How does a small helical protein hold on to a surface that is part oily and part charged? That was the problem posed by a putative Fis-like DNA-binding protein from Gammaproteobacteria, whose site mixed methionine, leucine, valine and tyrosine with acidic and polar side chains. Every structure here was computed, and every effect on binding came from calculation rather than experiment.

The target sequence: MKHPVTTGQESSAETQTLRDSVELAMNNYFEHLDGQDVNEVYQMVMSEVEAPLLEVVMRYTRDNQTKASQVLGLNRGTLRKKLKQYGLL

The starting binder: SKKEKKRTLLRLLFEEEALKGQAQYLSNLIKKSGGESAEEFRKTKKIVEEEIEANEKAQEKTIKEIKQ

Folding the sequences together gives this model.
Amino acid sequence: MKHPVTTGQESSAETQTLRDSVELAMNNYFEHLDGQDVNEVYQMVMSEVEAPLLEVVMRYTRDNQTKASQVLGLNRGTLRKKLKQYGLL
Amino acid sequence: SKKEKKRTLLRLLFEEEALKGQAQYLSNLIKKSGGESAEEFRKTKKIVEEEIEANEKAQEKTIKEIKQ
């Protein structure tokens, strides 16, 4: 071990919540892109979560949009619009 | 396009956080286990660490492509 303080490091932040993971990933994203044009971040981030969520729920409900809308807590029109947005219709 | 590469970088960063979480979970299991169970967890953890390394290399490549 060349790093004398590493023992506390491993014990302090080892289990992360989804919220922590998003925060860490986004901080790293902005840091890596320092000096670059950074835009459309809201849609990029939301699509990474929303697309797989919709895929899983549609599979769970066997493509029943009414049941999927109930599971998701979205009205059917909103659900249909999002499915079209992600190419799932 | 640069937009697609930026999306790829974001995905890689989310994947890295998930892999790090798996490595930590396995470390906790290793501490609580003995014998053959701990050895199986160590083997699995090594695979996860190799995936982290590959992910970090992909991040470096993607960042270079964005900044070109």
């Amino acid at each position: 071990m060349k790093h004398p303080v590493t023992t506390g490091q491993e014990s302090s932040a080892e289990t992360q919540t989804l919220r922590d993971s998003v925060e860490l990933a986004m901080n790293n994203y902005f840091e890596h892109l320092d000096g670059q044009d950074v835009n459309e971040v809201y849609q990029m981030v939301m699509s990474e979560v929303e697309a797989p969520l919709l895929e899983v729920v549609m599979r769970y409900t066997r493509d029943n949009q009414t049941k999927a809308s109930q599971v998701l807590g979205l009205n059917r029109g909103t659900l249909r619009k999002k499915l079209k947005q992600y190419g799932l219709l | 396009s640069k937009k697609e590469k930026k999306r790829t970088l974001l995905r890689l960063l989310f994947e890295e956080e998930a892999l790090k979480g798996q490595a930590q979970y396995l470390s906790n299991l290793i501490k609580k286990s003995g014998g053959e169970s701990a050895e199986e967890f160590r083997k699995t953890k090594k695979i996860v660490e190799e995936e982290i390394e590959a992910n970090e290399k992909a991040q470096e490549k993607t960042i270079k492509e964005i900044k070109q």

The binder had two helices. The first lay along the site, with L9, L10, L13 and F14 against a largely nonpolar patch around target A25, Y29 and M44. Its K3 and R11 formed salt bridges with target E40 and E48, while the second helix reached target H32, L33 and Q36.

## Mutant 1: R7Y

Think of R7Y as neutral for predicted binding. The first-helix arginine had rested on target M44 and hydrogen-bonded to S47. Tyrosine did both, and also touched and hydrogen-bonded to target E48. Those additions may have merely offset the loss of a positive charge near an acidic surface. The starting design remained the running best.

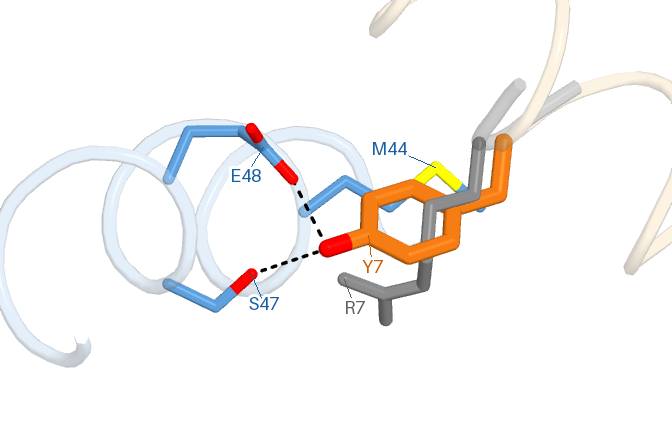
R7Y beside target M44, S47 and E48, with the old side chain gray, the new one orange and target residues blue. Only one of the repeated predictions is pictured each time, with dashes for its possible hydrogen bonds; the description keeps to bonds found in a majority of the models.

## Mutant 2: K3Q, L10Y, L13D, I63K

With K3Q, L10Y, L13D and I63K together, predicted binding was far weaker than that of the running best. The binder could no longer be placed reliably. It had given up the lysine that paired with target E40, the isoleucine against H32, and both leucines flanking target Y29. An aspartate in that oily patch seemed especially costly, but no single substitution could be blamed.

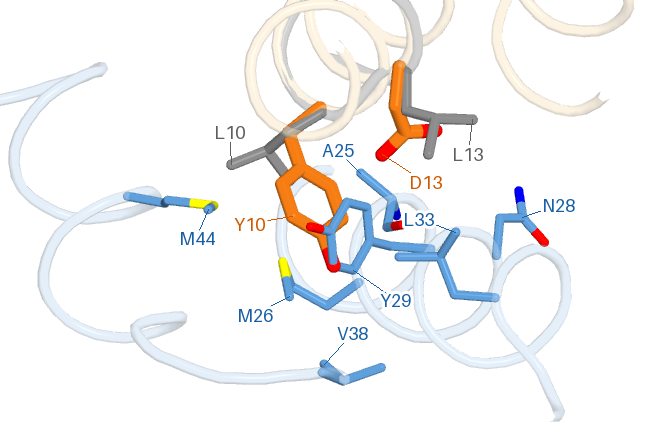
L10Y and L13D laid onto the earlier design's pose, near target A25, N28, Y29 and M44.

## Mutant 3: F14Y

The F14Y form was predicted to grip the target less tightly. The ring still met target V22, A25 and E48, although binder L10 lost touch with target M26. Tyrosine adds only a hydroxyl, which found no hydrogen-bond partner on the target and presumably sat poorly in this mostly nonpolar spot.

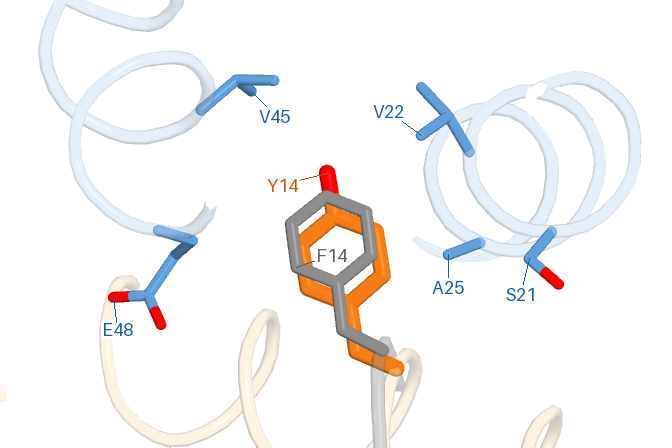
F14Y with target V22, A25, V45 and E48.

## Mutant 4: L10E

After L10E, modelled binding fell sharply, and no dependable arrangement of the complex emerged. The leucine had nestled among target M26, Y29, M44 and V45. A carboxylate there would have to shed its water with no positive partner to compensate, a likely reason for the fall.

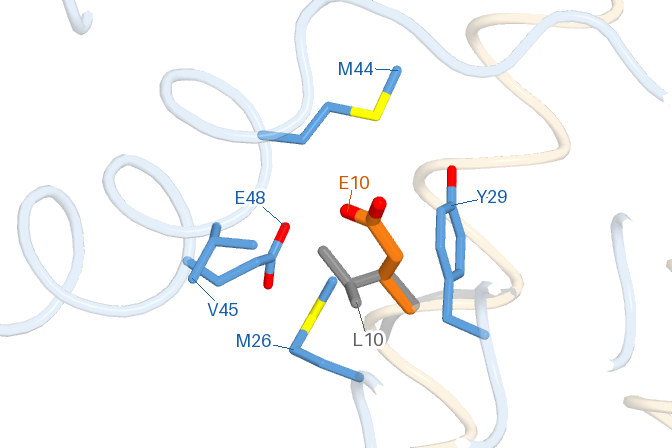
L10E laid onto the earlier design's pose, among target M26, Y29, M44 and V45.

## Mutant 5: L9I

For L9I, the computed verdict was an equivalent binder. Isoleucine kept the contact with target Y29 but lost L33. Elsewhere, binder N28 gained a hydrogen bond to the backbone of target E14, and binder Q59 one to target H32. Position 9 apparently tolerated a reshaped hydrocarbon of the same size, but the substitution was not kept.

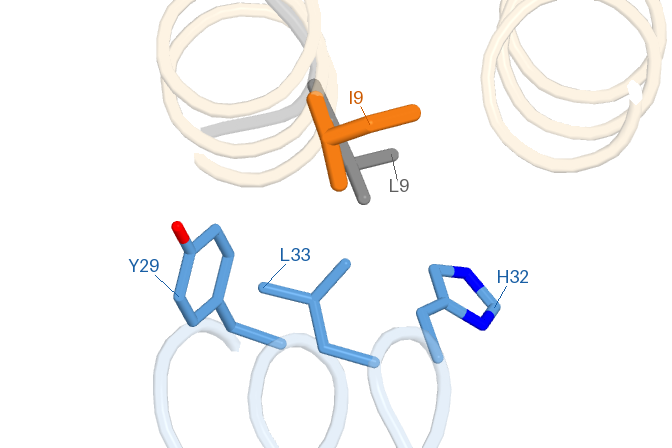
L9I near target Y29, H32 and L33.

## Mutant 6: K2S, K6W, L9V, I66L

Taken together, K2S, K6W, L9V and I66L were a large predicted downgrade. Tryptophan lay against target Y29, H32 and L33, but lacked the lysine's hydrogen bond to the D37 backbone. Valine only grazed target Y29, and neither S2 nor L66 held a lasting contact. The new ring apparently could not make up for these losses, whose separate costs were unknown.

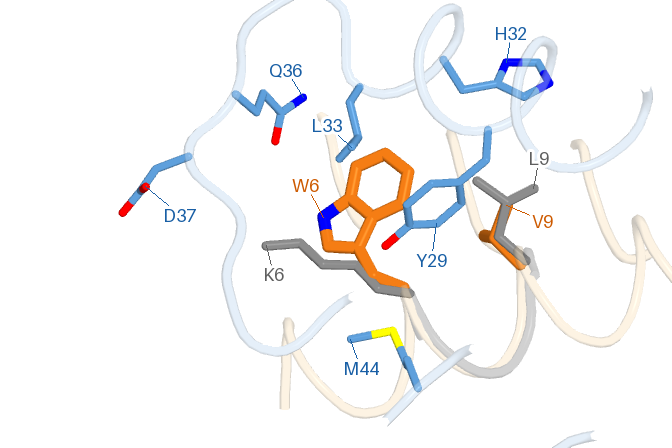
K6W and L9V near target Y29, H32, L33 and D37.

## Mutant 7: K6G, L10T, N28Q, Q59G

The mutant carrying K6G, L10T, N28Q and Q59G was computed to bind far more weakly, and its position on the target was uncertain. Binder N28 and Q59 had made little contact, whereas K6 had reached target L33 and D37, and L10 had filled the nonpolar patch. Removing the lysine side chain and bringing a hydroxyl into that patch were plausible causes. Glycines could also have loosened both helices.

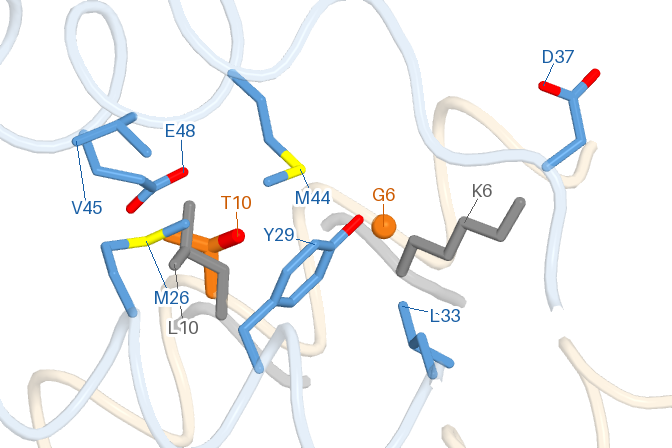
L10T and K6G with target Y29, L33, D37, M44 and V45.

## Mutant 8: I66N

With I66N, the modelled grip loosened. This second-helix isoleucine had covered target L33 and Q36, while asparagine only brushed Q36. Binder R7 and K67 also lost their hydrogen bonds to the target. A short polar side chain was probably a poor cover for the target's leucine.

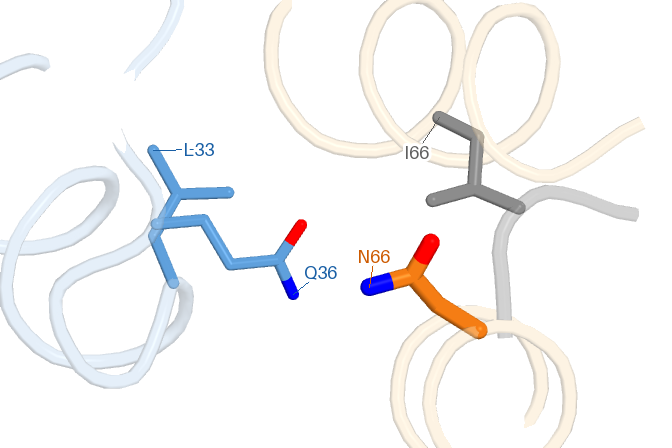
I66N beside target L33 and Q36.

## Mutant 9: R7Y, E17Q, I63T, K67H

R7Y, E17Q, I63T and K67H together moved predicted binding upward. Tyrosine again reached target E48. Glutamine kept the glutamate's contacts with target Q16, S21 and L24 while removing a negative charge facing an acidic target. On the second helix, threonine stayed against target H32 and added a hydrogen bond to it. Histidine kept the bond to the H32 backbone and added one to target Q36.

R7Y alone had been neutral, so the gain probably involved the other substitutions, but their shares could not be separated. All four were carried forward in the new running best.

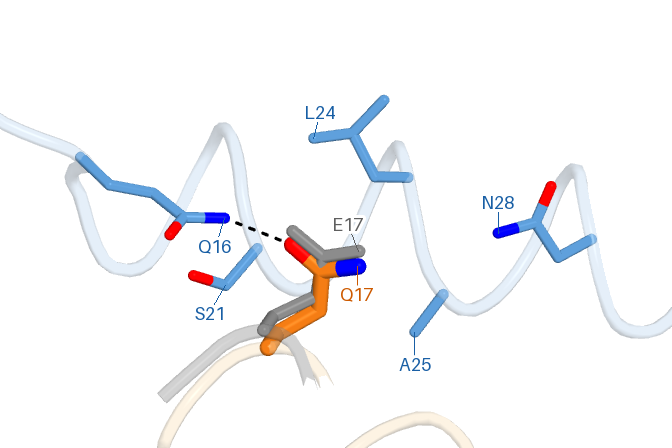
E17Q with target Q16, S21 and L24.

## Mutant 10: K3G, L9I, K20H, H67L

Combining K3G, L9I, K20H and H67L gave a much poorer binder by prediction. Glycine erased the salt bridge to target E40, and leucine still touched target Q36 but could not reproduce the histidine's hydrogen bonds. Isoleucine preserved the contacts at position 9, and K20 had been marginal anyway. The lost polar links at positions 3 and 67 were therefore the likelier culprits.

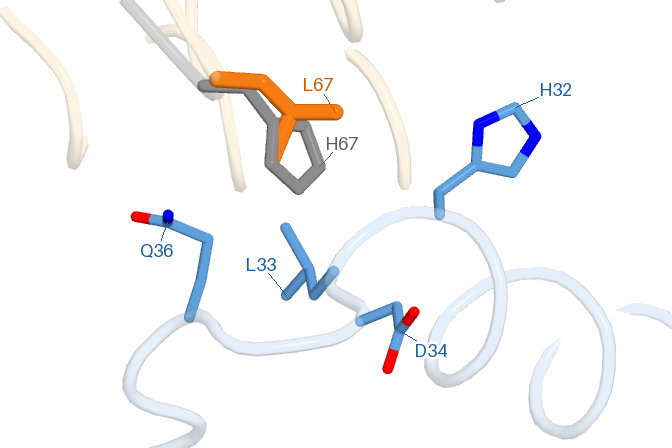
H67L near target H32, D34 and Q36.

## Mutant 11: K2N, Y7W, Q24K, I66V

The set K2N, Y7W, Q24K and I66V amounted to a downgrade in computed binding. Asparagine lost the hydrogen bond that K2 had by then formed with target Q36. Tryptophan lay against target Q43, M44 and S47 without the tyrosine's hydrogen bonds, and the smaller valine no longer reached target L33. K24 gained a bond to the backbone of target A13, but that apparently did not repay the combined losses.

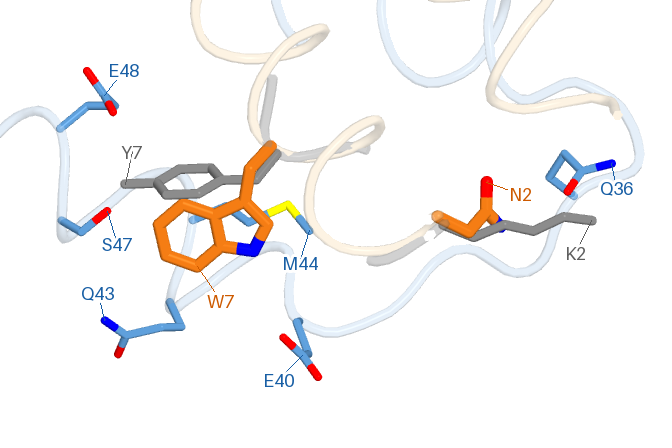
Y7W and K2N with target Q36, Q43, M44, S47 and E48.

## Mutant 12: R11Y

For R11Y, predicted binding was weaker than that of the running best. The first-helix arginine had lain along target E48 and formed a salt bridge with it. Tyrosine found no stable contact, and binder Y7 lost its bond to target S47. The simplest reading was that the target's glutamate favored a long, positively charged partner.

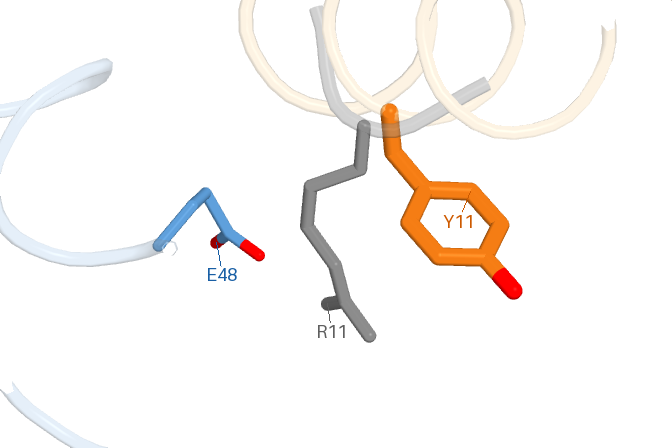
R11Y and target E48.

## Mutant 13: L10V

The L10V form held the target more tightly in the model. Valine retained target Y29 and M44 but gave up M26 and V45, and binder Y7 lost its hydrogen bonds. In exchange, binder K6 reached target M44, F14 regained E48, and Q59 hydrogen-bonded to H32. A smaller nonpolar side chain may have let the helices settle differently, though the contacts alone did not explain the gain. L10V joined the running best.

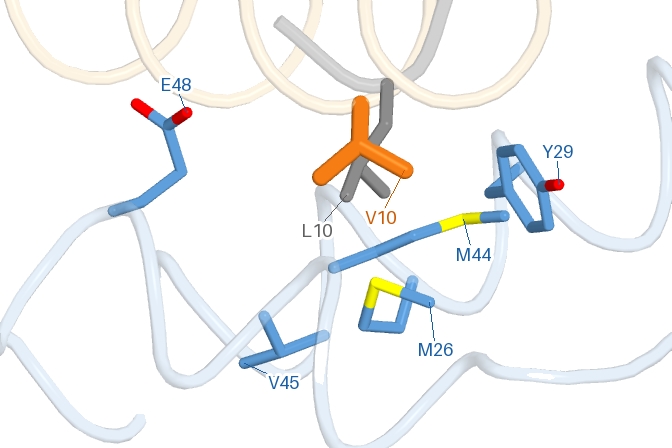
L10V among target M26, Y29, M44 and V45.

## Mutant 14: L13N

L13N sent predicted binding steeply downward, leaving no trustworthy placement for the binder. The leucine had covered target A25, N28 and Y29. Asparagine is not much smaller, but its amide prefers water, which suggested that this position depended on a nonpolar surface.

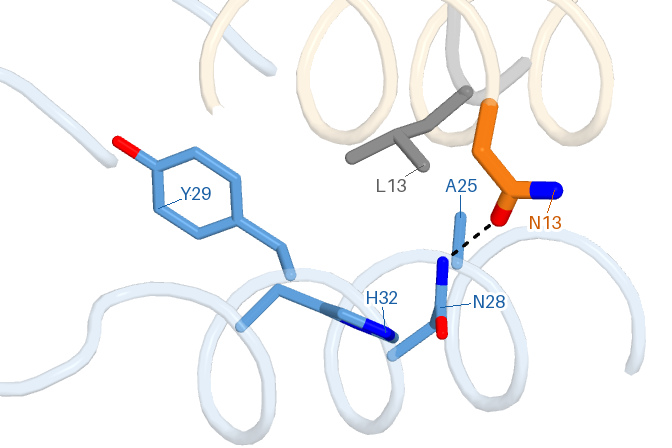
L13N with target A25, N28, Y29 and H32.

## Mutant 15: L9N

The modelled verdict on L9N was a severely impaired binder, again without a convincing bound arrangement. Leucine had leaned on the rings of target Y29 and H32. Since isoleucine had been tolerated earlier, the trouble probably lay in polarity, perhaps along with asparagine's weak taste for helices.

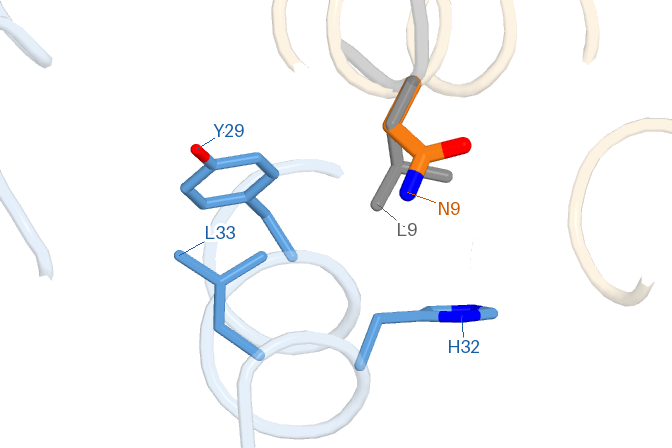
L9N laid onto the earlier design's pose, near target Y29, H32 and L33.

## Mutant 16: H67K

Think of H67K, a return to the starting residue, as making no real difference to predicted binding. Lysine stayed against target Q36 but lost the hydrogen bond to the H32 backbone, and binder K2 and I66 lost their contacts with Q36. Those links were apparently dispensable here, so histidine was not essential, although it stayed in the running best.

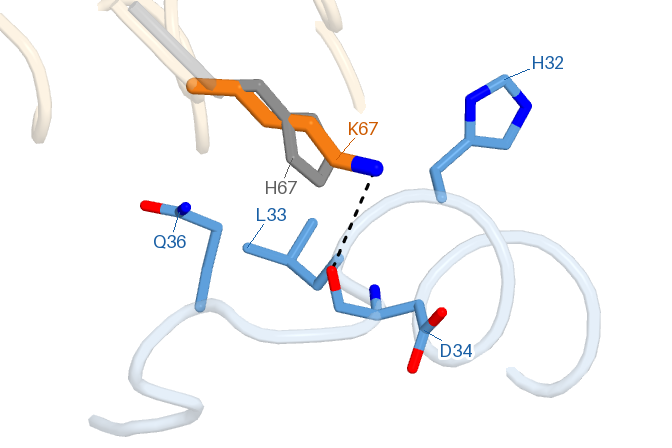
H67K near target H32, D34 and Q36.

## Mutant 17: V10S

With V10S, computed binding was far weaker than that of the running best, and the model could not settle on a complex. Valine had touched target Y29 and M44. Serine was smaller still, and polar, so it probably left their surfaces poorly covered. The benefit of shrinking this side chain did not extend that far.

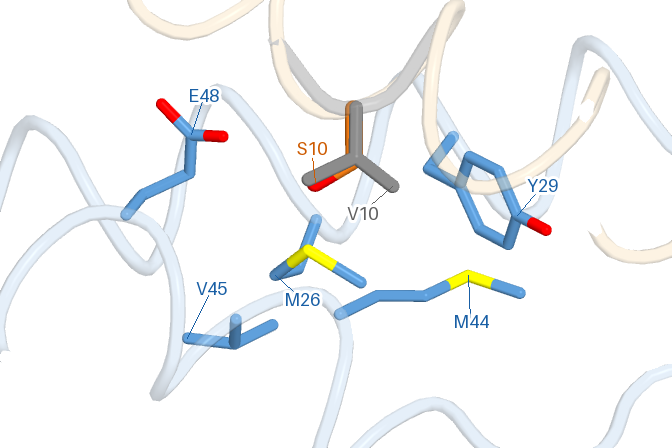
V10S laid onto the earlier design's pose, among target M26, Y29, M44 and V45.

## Mutant 18: F14L

The F14L form was predicted to grip just about as tightly. Leucine kept target V22, A25 and E48 but lost V45. Binder Y7 gained a hydrogen bond to target E40, while Q59 lost its bond to H32. Set beside F14Y, this suggested that being nonpolar mattered more here than being aromatic. Phenylalanine was retained.

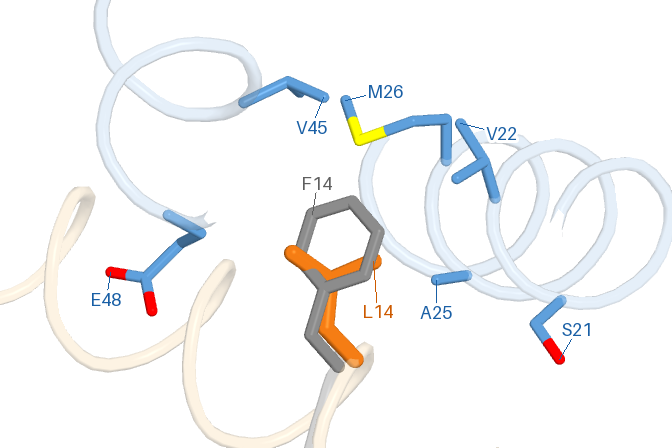
F14L with target V22, A25, V45 and E48.

## What this target wants

The overall best was mutant 13, carrying R7Y, L10V, E17Q, I63T and K67H. Its interface was modelled with confidence, and its predicted binding was far stronger than the starting design's.

The final sequence: SKKEKKYTLVRLLFEEQALKGQAQYLSNLIKKSGGESAEEFRKTKKIVEEEIEANEKAQEKTTKEIHQ

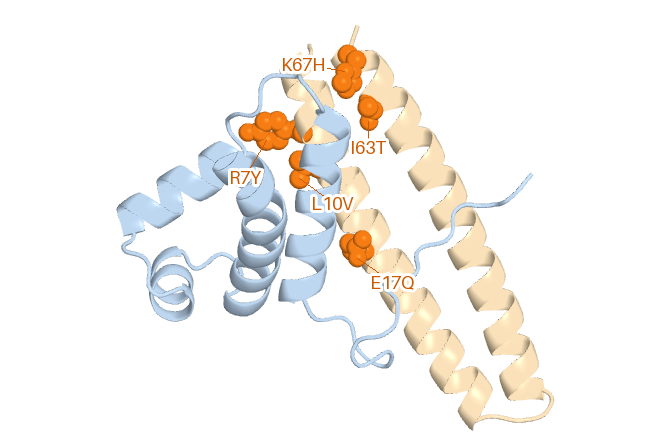
The final complex, with the target pale blue, the binder pale orange and side chains that differ from the start as orange spheres.

The predictions favored a nonpolar core at binder positions 9, 10, 13 and 14, facing target V22, A25, Y29 and M44. That meant leucine or isoleucine at 9, valine over leucine at 10, leucine at 13, and phenylalanine or leucine at 14. On the second helix, isoleucine was preferred to asparagine at 66.

Around that core, they favored complementary polar groups, most clearly R11 against target E48. K3 against target E40 and K6 against the D37 backbone also seemed worth keeping, though they were only changed in combinations. Q17 and T63 had support only as part of a group, while position 7 accepted arginine or tyrosine and position 67 histidine or lysine.

Above all, the predictions argued against polar or charged side chains in the core, even a single added hydroxyl, and against giving up the salt bridges at its edge.